# Side-chain edits in a minibinder for an eL8/eL30-family protein

The target was the ribosomal protein eL8/eL30/eS12/Gadd45 domain-containing protein from a Bacillota bacterium, possibly a single domain of it.

Target sequence: MTKVFSLLGFAQRAGKLVSGEDGVQGALRKKNAYCLIIAEDSSENTLKKFMFLAEKYRVPVYIYGTKVQLGQAIGKSRRALVLIQDPGFAQAIQKILADDNVSSRRIIRSDANEEN

Starting binder: DVLRAFAEPGRRGSELDPEVFDFLVNYFARYMRENGDPRAERYVEEKERYGDRSNRRFARAIRELLAQ

A model of the two together, with the target as the first chain:
Amino acid sequence: MTKVFSLLGFAQRAGKLVSGEDGVQGALRKKNAYCLIIAEDSSENTLKKFMFLAEKYRVPVYIYGTKVQLGQAIGKSRRALVLIQDPGFAQAIQKILADDNVSSRRIIRSDANEEN
Amino acid sequence: DVLRAFAEPGRRGSELDPEVFDFLVNYFARYMRENGDPRAERYVEEKERYGDRSNRRFARAIRELLAQ
């Protein structure tokens, strides 16, 4: 289990994580929405919808893990979406993902405002 | 609940990655400083006194950080 999946498990048990489409959609507009992870095997419609919503609410987005892996990390079935609701957990996860040069796609607020 | 999340940090028999461990120690210590929750102090004492090696190591790391 990677460091990211381990942190997701702790965040879930601490009550600092919401998952699933309906839960994440409702939570993205809240002030405690800090980091969205979208599974790499999410449908195109899910990916487009949640990248748009996350950009609207200025929540950083990362494409990381499969639906099976995300679900297993938090003790649930397959999950396309995981939203971190705590700045400490979010910062720790983001630091690990920034150090990882794997093909994870990252969308950070600064990237959204730059020429890319 | 934060207290529940940290009840058994090394329970599954594998040691936590050092970076994850350091994060959890700092997170819990910050929680204790910011919330003034007397149950958190008792929880750390119980882990140090009655916990296994992993729990004692975790509790001592928290106390050391708070002593700064």

All structures and outcomes here were computed, and none was tested by experiment.

## 1. Position 6

With methionine in place of the binder's Phe6, predicted binding was unchanged. Neither side chain held a steady contact with the target from this spot in helix 1, so the aromatic ring seemed dispensable. The starting design remained the baseline.

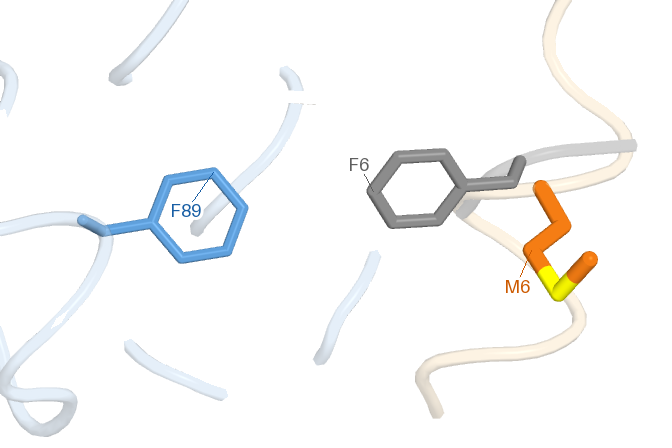
Methionine in place of Phe6 near target Phe89, with the old side chain gray, the new one orange and the target blue. These views use one predicted model apiece and draw its polar contacts as dashes; the text counts only contacts that most of the models share.

## 2. Positions 16, 17 and 19

Lysine in place of Leu16, glutamate in place of Asp17 and threonine in place of Glu19 sharply reduced predicted binding. In the baseline, loop residue Leu16 lay against target Phe10, while its neighbor Asp17 and helix 2 residue Glu19 met target Lys3, the glutamate through a salt bridge. The variant could not be placed reliably on the target. Putting a charge beside Phe10 and removing the salt bridge were both possible causes.

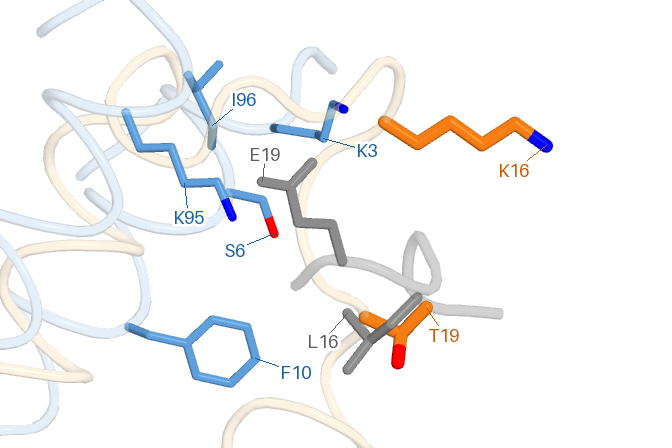
Lysine in place of Leu16 and threonine in place of Glu19, overlaid on the baseline pose near target Lys3 and Phe10.

## 3. Positions 1, 2 and 24

This variant carried glutamate in place of Asp1, threonine in place of Val2 and alanine in place of Leu24, and predicted binding was greatly reduced. Asp1 had formed a backbone hydrogen bond with target Ala14, Val2 had grazed target Ala14 and Lys16, and Leu24 had reached from helix 2 to target Phe10. No trustworthy pose emerged. Lost hydrophobic packing was a plausible cause, though the edits could not be separated.

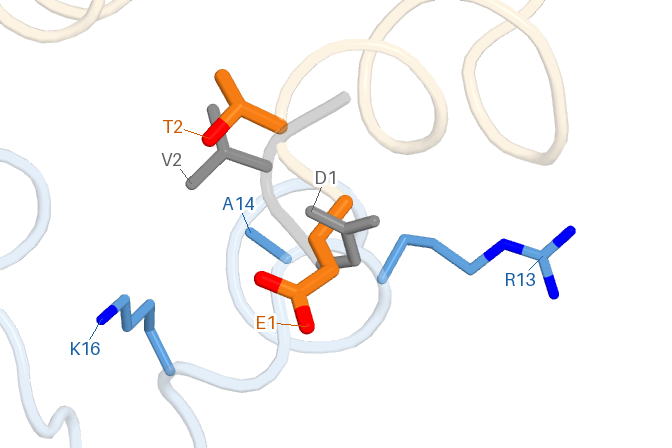
Glutamate in place of Asp1 and threonine in place of Val2, beside target Arg13, Ala14 and Lys16.

## 4. Position 50

Serine in place of Tyr50 left predicted binding unchanged, and the baseline stood. Neither residue engaged the target from helix 3. Elsewhere, like charges drew close, binder Arg12 to target Arg13 and binder Glu19 to target Asp99, without an evident cost.

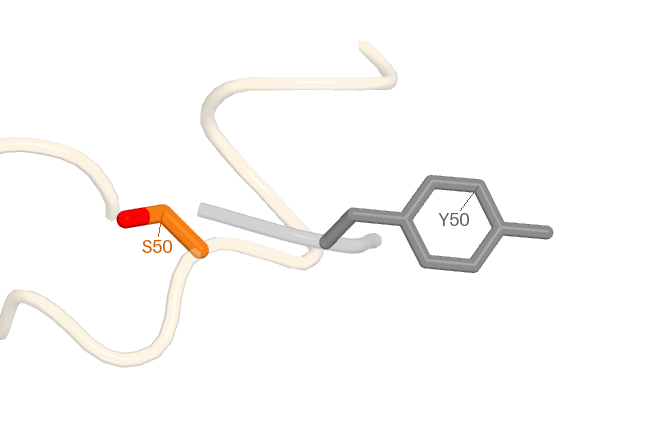
Serine in place of Tyr50, with no target residue near enough to show.

## 5. Positions 17, 19 and 20

Isoleucine in place of Asp17, tryptophan in place of Glu19 and tyrosine in place of Val20 reduced predicted binding severely. All the original residues had touched target Lys3, and Val20 had also met target Leu7. The variant's placement was uncertain. It may have suffered from losing both acids near the lysine, or from forcing a ring into a space suited to valine.

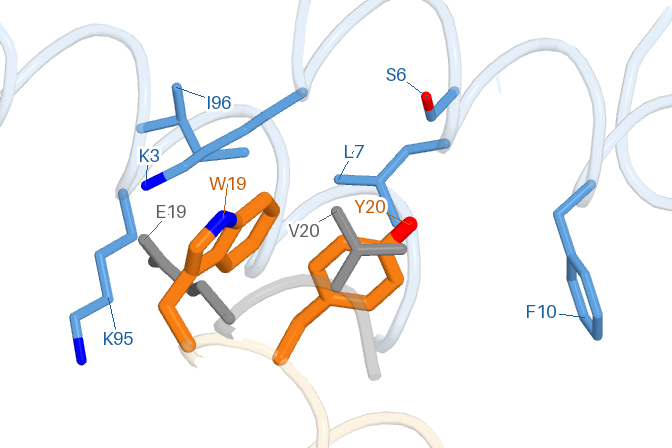
Tryptophan in place of Glu19 and tyrosine in place of Val20, near target Lys3, Leu7 and Ile96.

## 6. Position 2

With alanine in place of Val2, predicted binding was strongly reduced. Valine, at the start of helix 1, had only brushed target Ala14 and Lys16. Alanine kept the light touch on Ala14, and binder Pro9 gained contact with target Phe10. These small shifts did not explain so large a loss, and the baseline kept its valine.

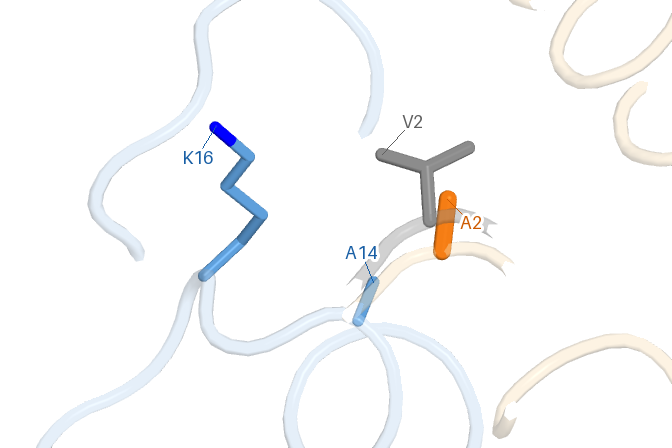
Alanine in place of Val2, beside target Ala14 and Lys16.

## 7. Positions 1, 16 and 17

Predicted binding was heavily reduced by tyrosine in place of Asp1, histidine in place of Leu16 and tryptophan in place of Asp17. These loop positions had contacted target Ala14, Phe10 and Lys3, respectively, but the variant found no dependable binding arrangement. The rings may have fitted poorly, although no single edit could be blamed.

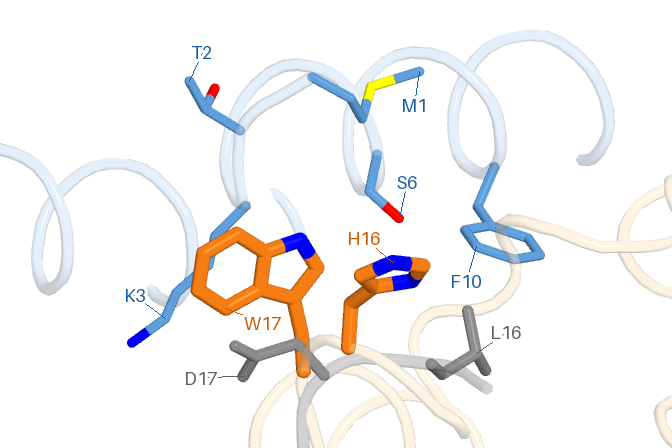
Histidine in place of Leu16 and tryptophan in place of Asp17, near target Lys3, Ser6 and Phe10.

## 8. Positions 4, 6 and 55

Alanine in place of Arg4, methionine in place of Phe6 and glutamate in place of Asn55 improved predicted binding, and the variant became the baseline. None of the old residues had steadily touched the target, nor did Met6 or, in helix 4, Glu55. Ala4 lightly met target Arg13, while binder Glu8 and Pro9 settled against target Phe10.

Removing a positive charge near Arg13 might have let helix 1 sit closer. The methionine had been neutral alone, but the credit could not be assigned to any one edit.

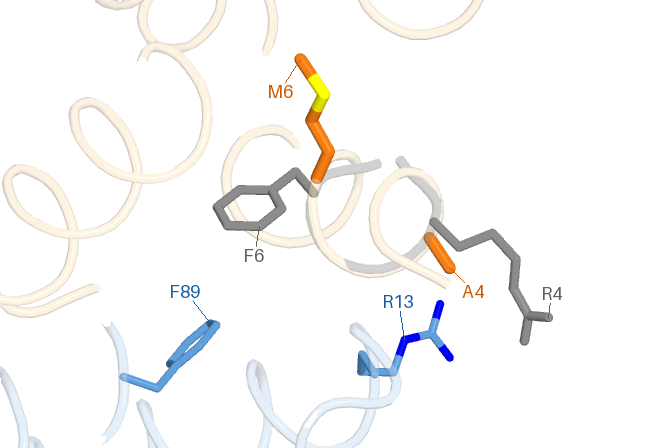
Alanine in place of Arg4 and methionine in place of Phe6, with target Arg13 and Phe89.

## 9. Positions 4, 5 and 24

With arginine in place of Ala4, valine in place of Ala5 and isoleucine in place of Leu24, predicted binding was markedly reduced. Position 4 still skimmed target Arg13, and position 24 still met target Phe10 and Phe89. Ala5 had rested on target Arg13 and Ala14, whereas valine rested on Phe10 and Ala14. Binder Asp1 lost its backbone hydrogen bond, which in this baseline went to target Arg13. The restored charge or the branched valine could have displaced helix 1.

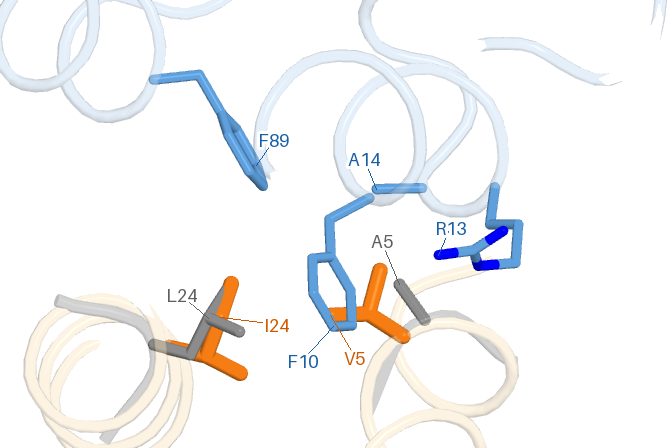
Valine in place of Ala5 and isoleucine in place of Leu24, with target Phe10, Arg13, Ala14 and Phe89.

## 10. Positions 1 and 52

Predicted binding was improved with serine in place of Asp1 and serine in place of Asp52, and both edits were carried forward. Ser1 preserved the backbone hydrogen bond to target Arg13, and loop position 52 had no steady target contact with either residue. Binder Val20 lost a contact with target Ser6. The contacts offered no clear reason for the gain.

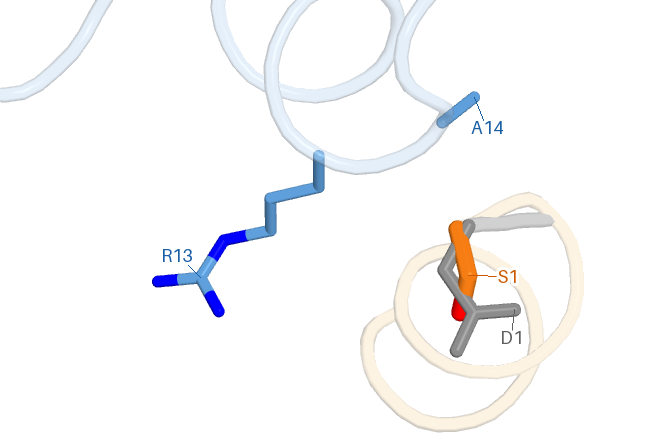
Serine in place of Asp1, beside target Arg13 and Ala14.

## 11. Position 12

Glutamine in place of Arg12 left predicted binding essentially unchanged and was not kept. The arginine in helix 1 had no stable partner on the target, and glutamine only grazed target Phe10, suggesting that the positive charge contributed little.

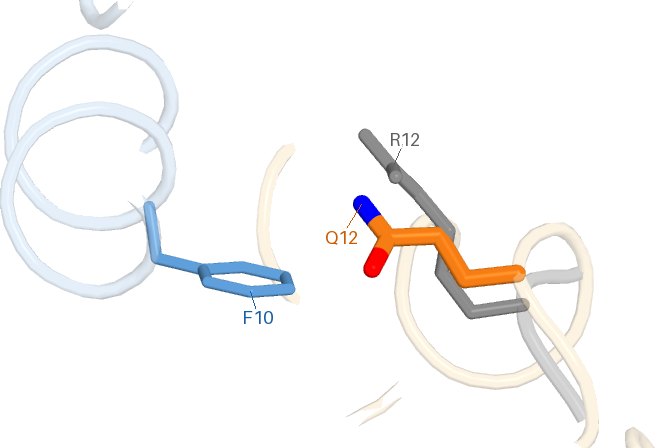
Glutamine in place of Arg12, near target Phe10.

## 12. Position 1

Methionine in place of Ser1 reduced predicted binding. The longer, nonpolar side chain lay against target Ala14 and Gly15, but the backbone hydrogen bond to target Arg13 disappeared. A side chain can influence a backbone bond by shifting the chain, and here the new packing apparently failed to repay that loss.

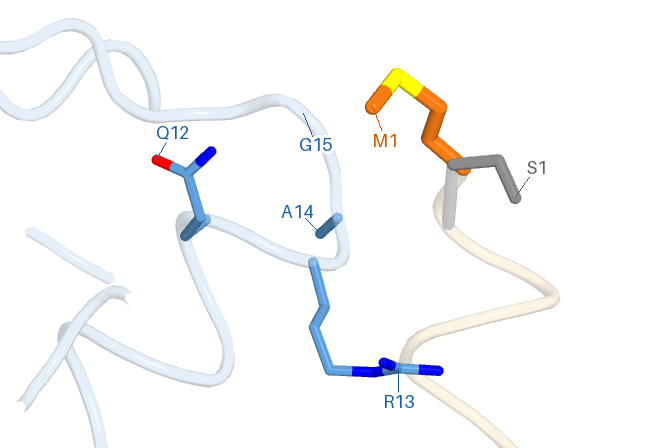
Methionine in place of Ser1, beside target Arg13, Ala14 and Gly15.

## 13. Position 8

With proline in place of Glu8, predicted binding was reduced. From helix 1, the glutamate had pressed against target Phe10 and Arg13 and formed a salt bridge with the arginine. Proline held none of these contacts. It probably lacked the needed reach and charge, and may also have distorted the helix.

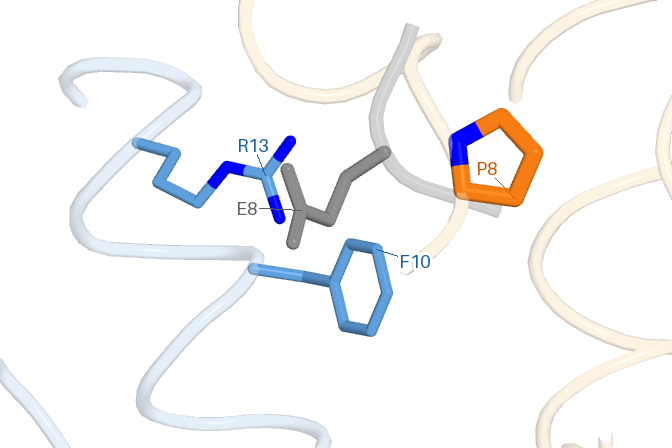
Proline in place of Glu8, with target Phe10 and Arg13.

## 14. Position 9

Alanine in place of Pro9 improved predicted binding and entered the baseline. Both residues sat against target Phe10, so the contacts alone did not account for the gain. Alanine has the backbone NH that proline lacks and favors helices, so it may have steadied helix 1 while keeping a small nonpolar surface against the ring.

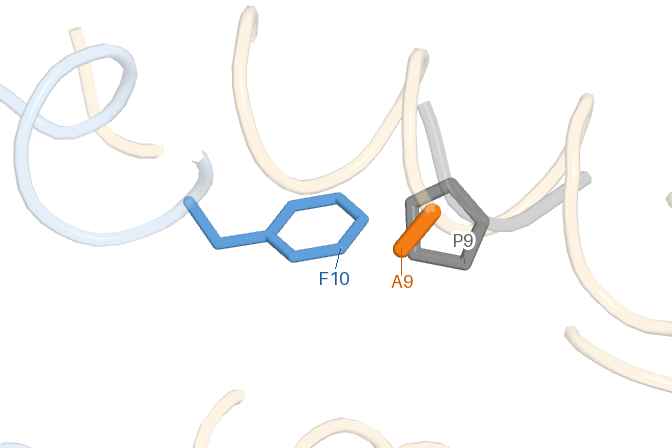
Alanine in place of Pro9, against target Phe10.

## 15. Position 19

Predicted binding was unchanged with tyrosine in place of Glu19. Tyrosine gave up the salt bridge to target Lys3 but still lay along that lysine, reached target Ala92 and Ile96, and hydrogen-bonded to the backbone of Ala92. The new interactions seemed to offset the old, showing that this salt bridge was replaceable in the model. The baseline retained glutamate.

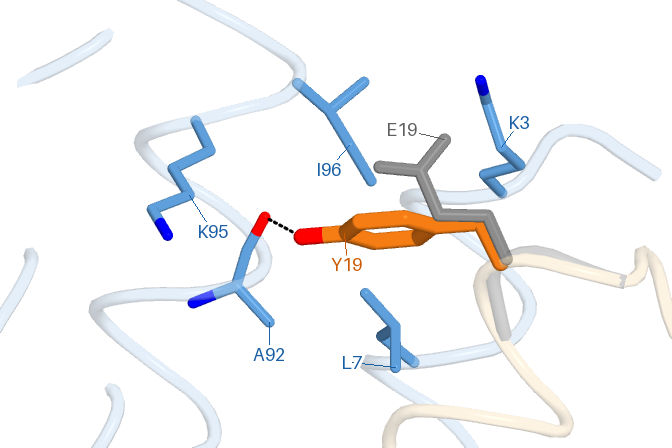
Tyrosine in place of Glu19, with target Lys3, Ala92 and Ile96.

## 16. Positions 12 and 62

Glutamate in place of Arg12 and leucine in place of Ile62 left predicted binding unchanged, so neither was adopted. Arg12 had by now brushed target Ser6 and Phe10, and glutamate brushed only Phe10. Position 62 in helix 4 had no lasting target contact either way. Tolerance of a charge reversal suggested that position 12 was peripheral.

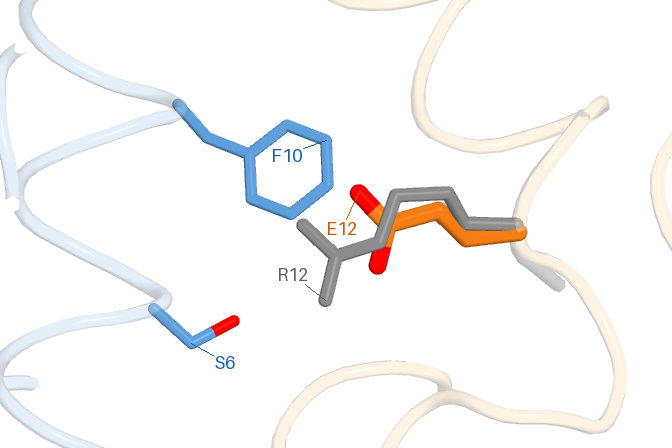
Glutamate in place of Arg12, near target Ser6 and Phe10.

## 17. Positions 26 and 40

With arginine in place of Asn26 and phenylalanine in place of Ala40, predicted binding was unchanged and the baseline stayed. These positions, in helices 2 and 3, made no steady target contact before or after, which likely explained why the added charge and bulk mattered little.

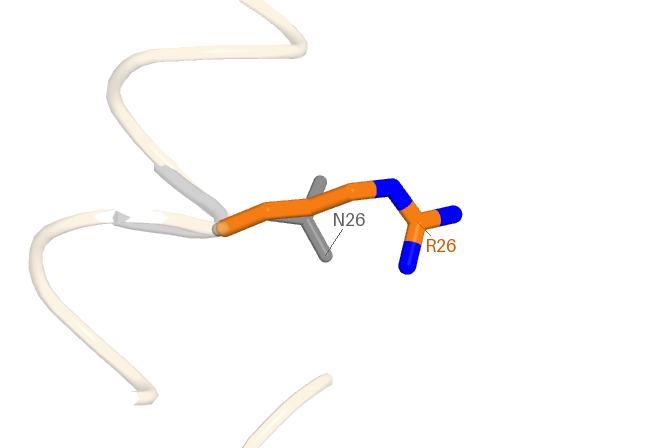
Arginine in place of Asn26, with no target residue within drawing range.

## 18. Position 23

Tryptophan in place of Phe23 left predicted binding unchanged and was not retained. Both rings extended from helix 2 onto target Leu7, Gly88, Phe89 and Ala92, though with tryptophan binder Val20 lost touch with Leu7. This nonpolar patch appeared to accept a larger aromatic without rewarding it.

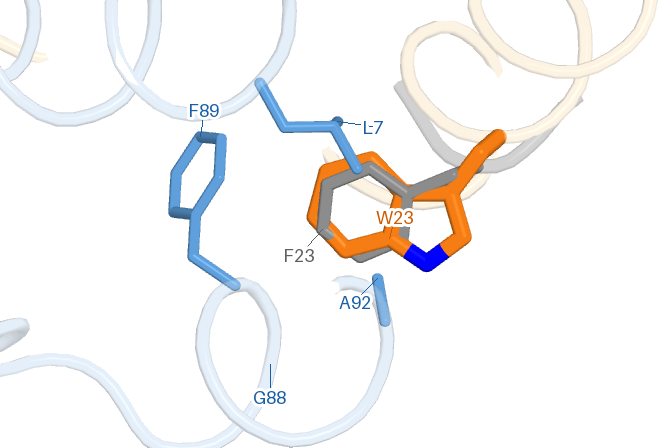
Tryptophan in place of Phe23, against target Leu7, Gly88, Phe89 and Ala92.

## 19. Positions 1 and 27

Glutamine in place of Ser1 and serine in place of Tyr27 greatly reduced predicted binding. Gln1 lost the backbone hydrogen bond to target Arg13 and merely skimmed target Arg13, Ala14 and Gly15. Tyr27 in helix 2 had hydrogen-bonded to target Asp86 and lain against Asp86 and Phe89, whereas serine kept a hydroxyl but apparently lacked the reach. Binder Glu19 also stopped packing against target Lys3. Either edit, or both, could have caused the decline.

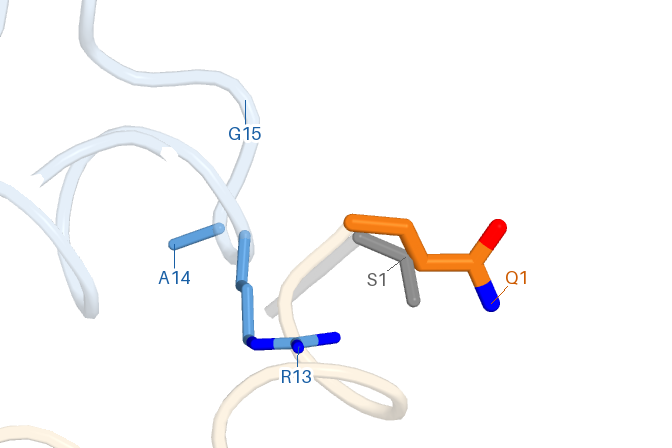
Glutamine in place of Ser1, beside target Arg13, Ala14 and Gly15.

## The final design and what the target favored

The best design was variant 14, which differed from the start at Ser1, Ala4, Met6, Ala9, Ser52 and Glu55. Its predicted binding was greatly improved over the start, and its interface was modelled with confidence.

Final binder: SVLAAMAEAGRRGSELDPEVFDFLVNYFARYMRENGDPRAERYVEEKERYGSRSERRFARAIRELLAQ

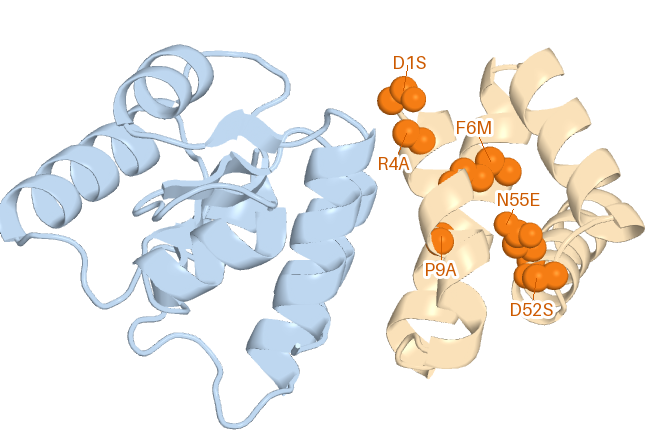
The final complex, with the target pale blue, the binder pale orange and the side chains that differ from the start as orange spheres.

The predictions favored nonpolar cover for target Leu7, Phe10 and Phe89, supplied by binder Ala9, Leu16, Val20, Leu24 and an aromatic at position 23, either phenylalanine or tryptophan. Polar partners bordered this surface: binder Glu8 for target Arg13, Tyr27 for target Asp86, and Asp17 with Glu19 for target Lys3, although tyrosine served about as well at position 19. Support for positions 16, 17, 20, 24 and 27 came only from contacts and combined edits.

Near target Arg13 and Ala14, the predictions favored a short residue at binder position 1 that preserved the backbone hydrogen bond, valine over alanine at position 2 and, more tentatively, alanines at positions 4 and 5. They disfavored long side chains at position 1, proline at position 8 or 9, and several simultaneous bulky or charge-changing edits across positions 16 to 20. Binder positions 6, 12, 26, 40, 50 and 62 tolerated the edits tried, with little effect on predicted binding.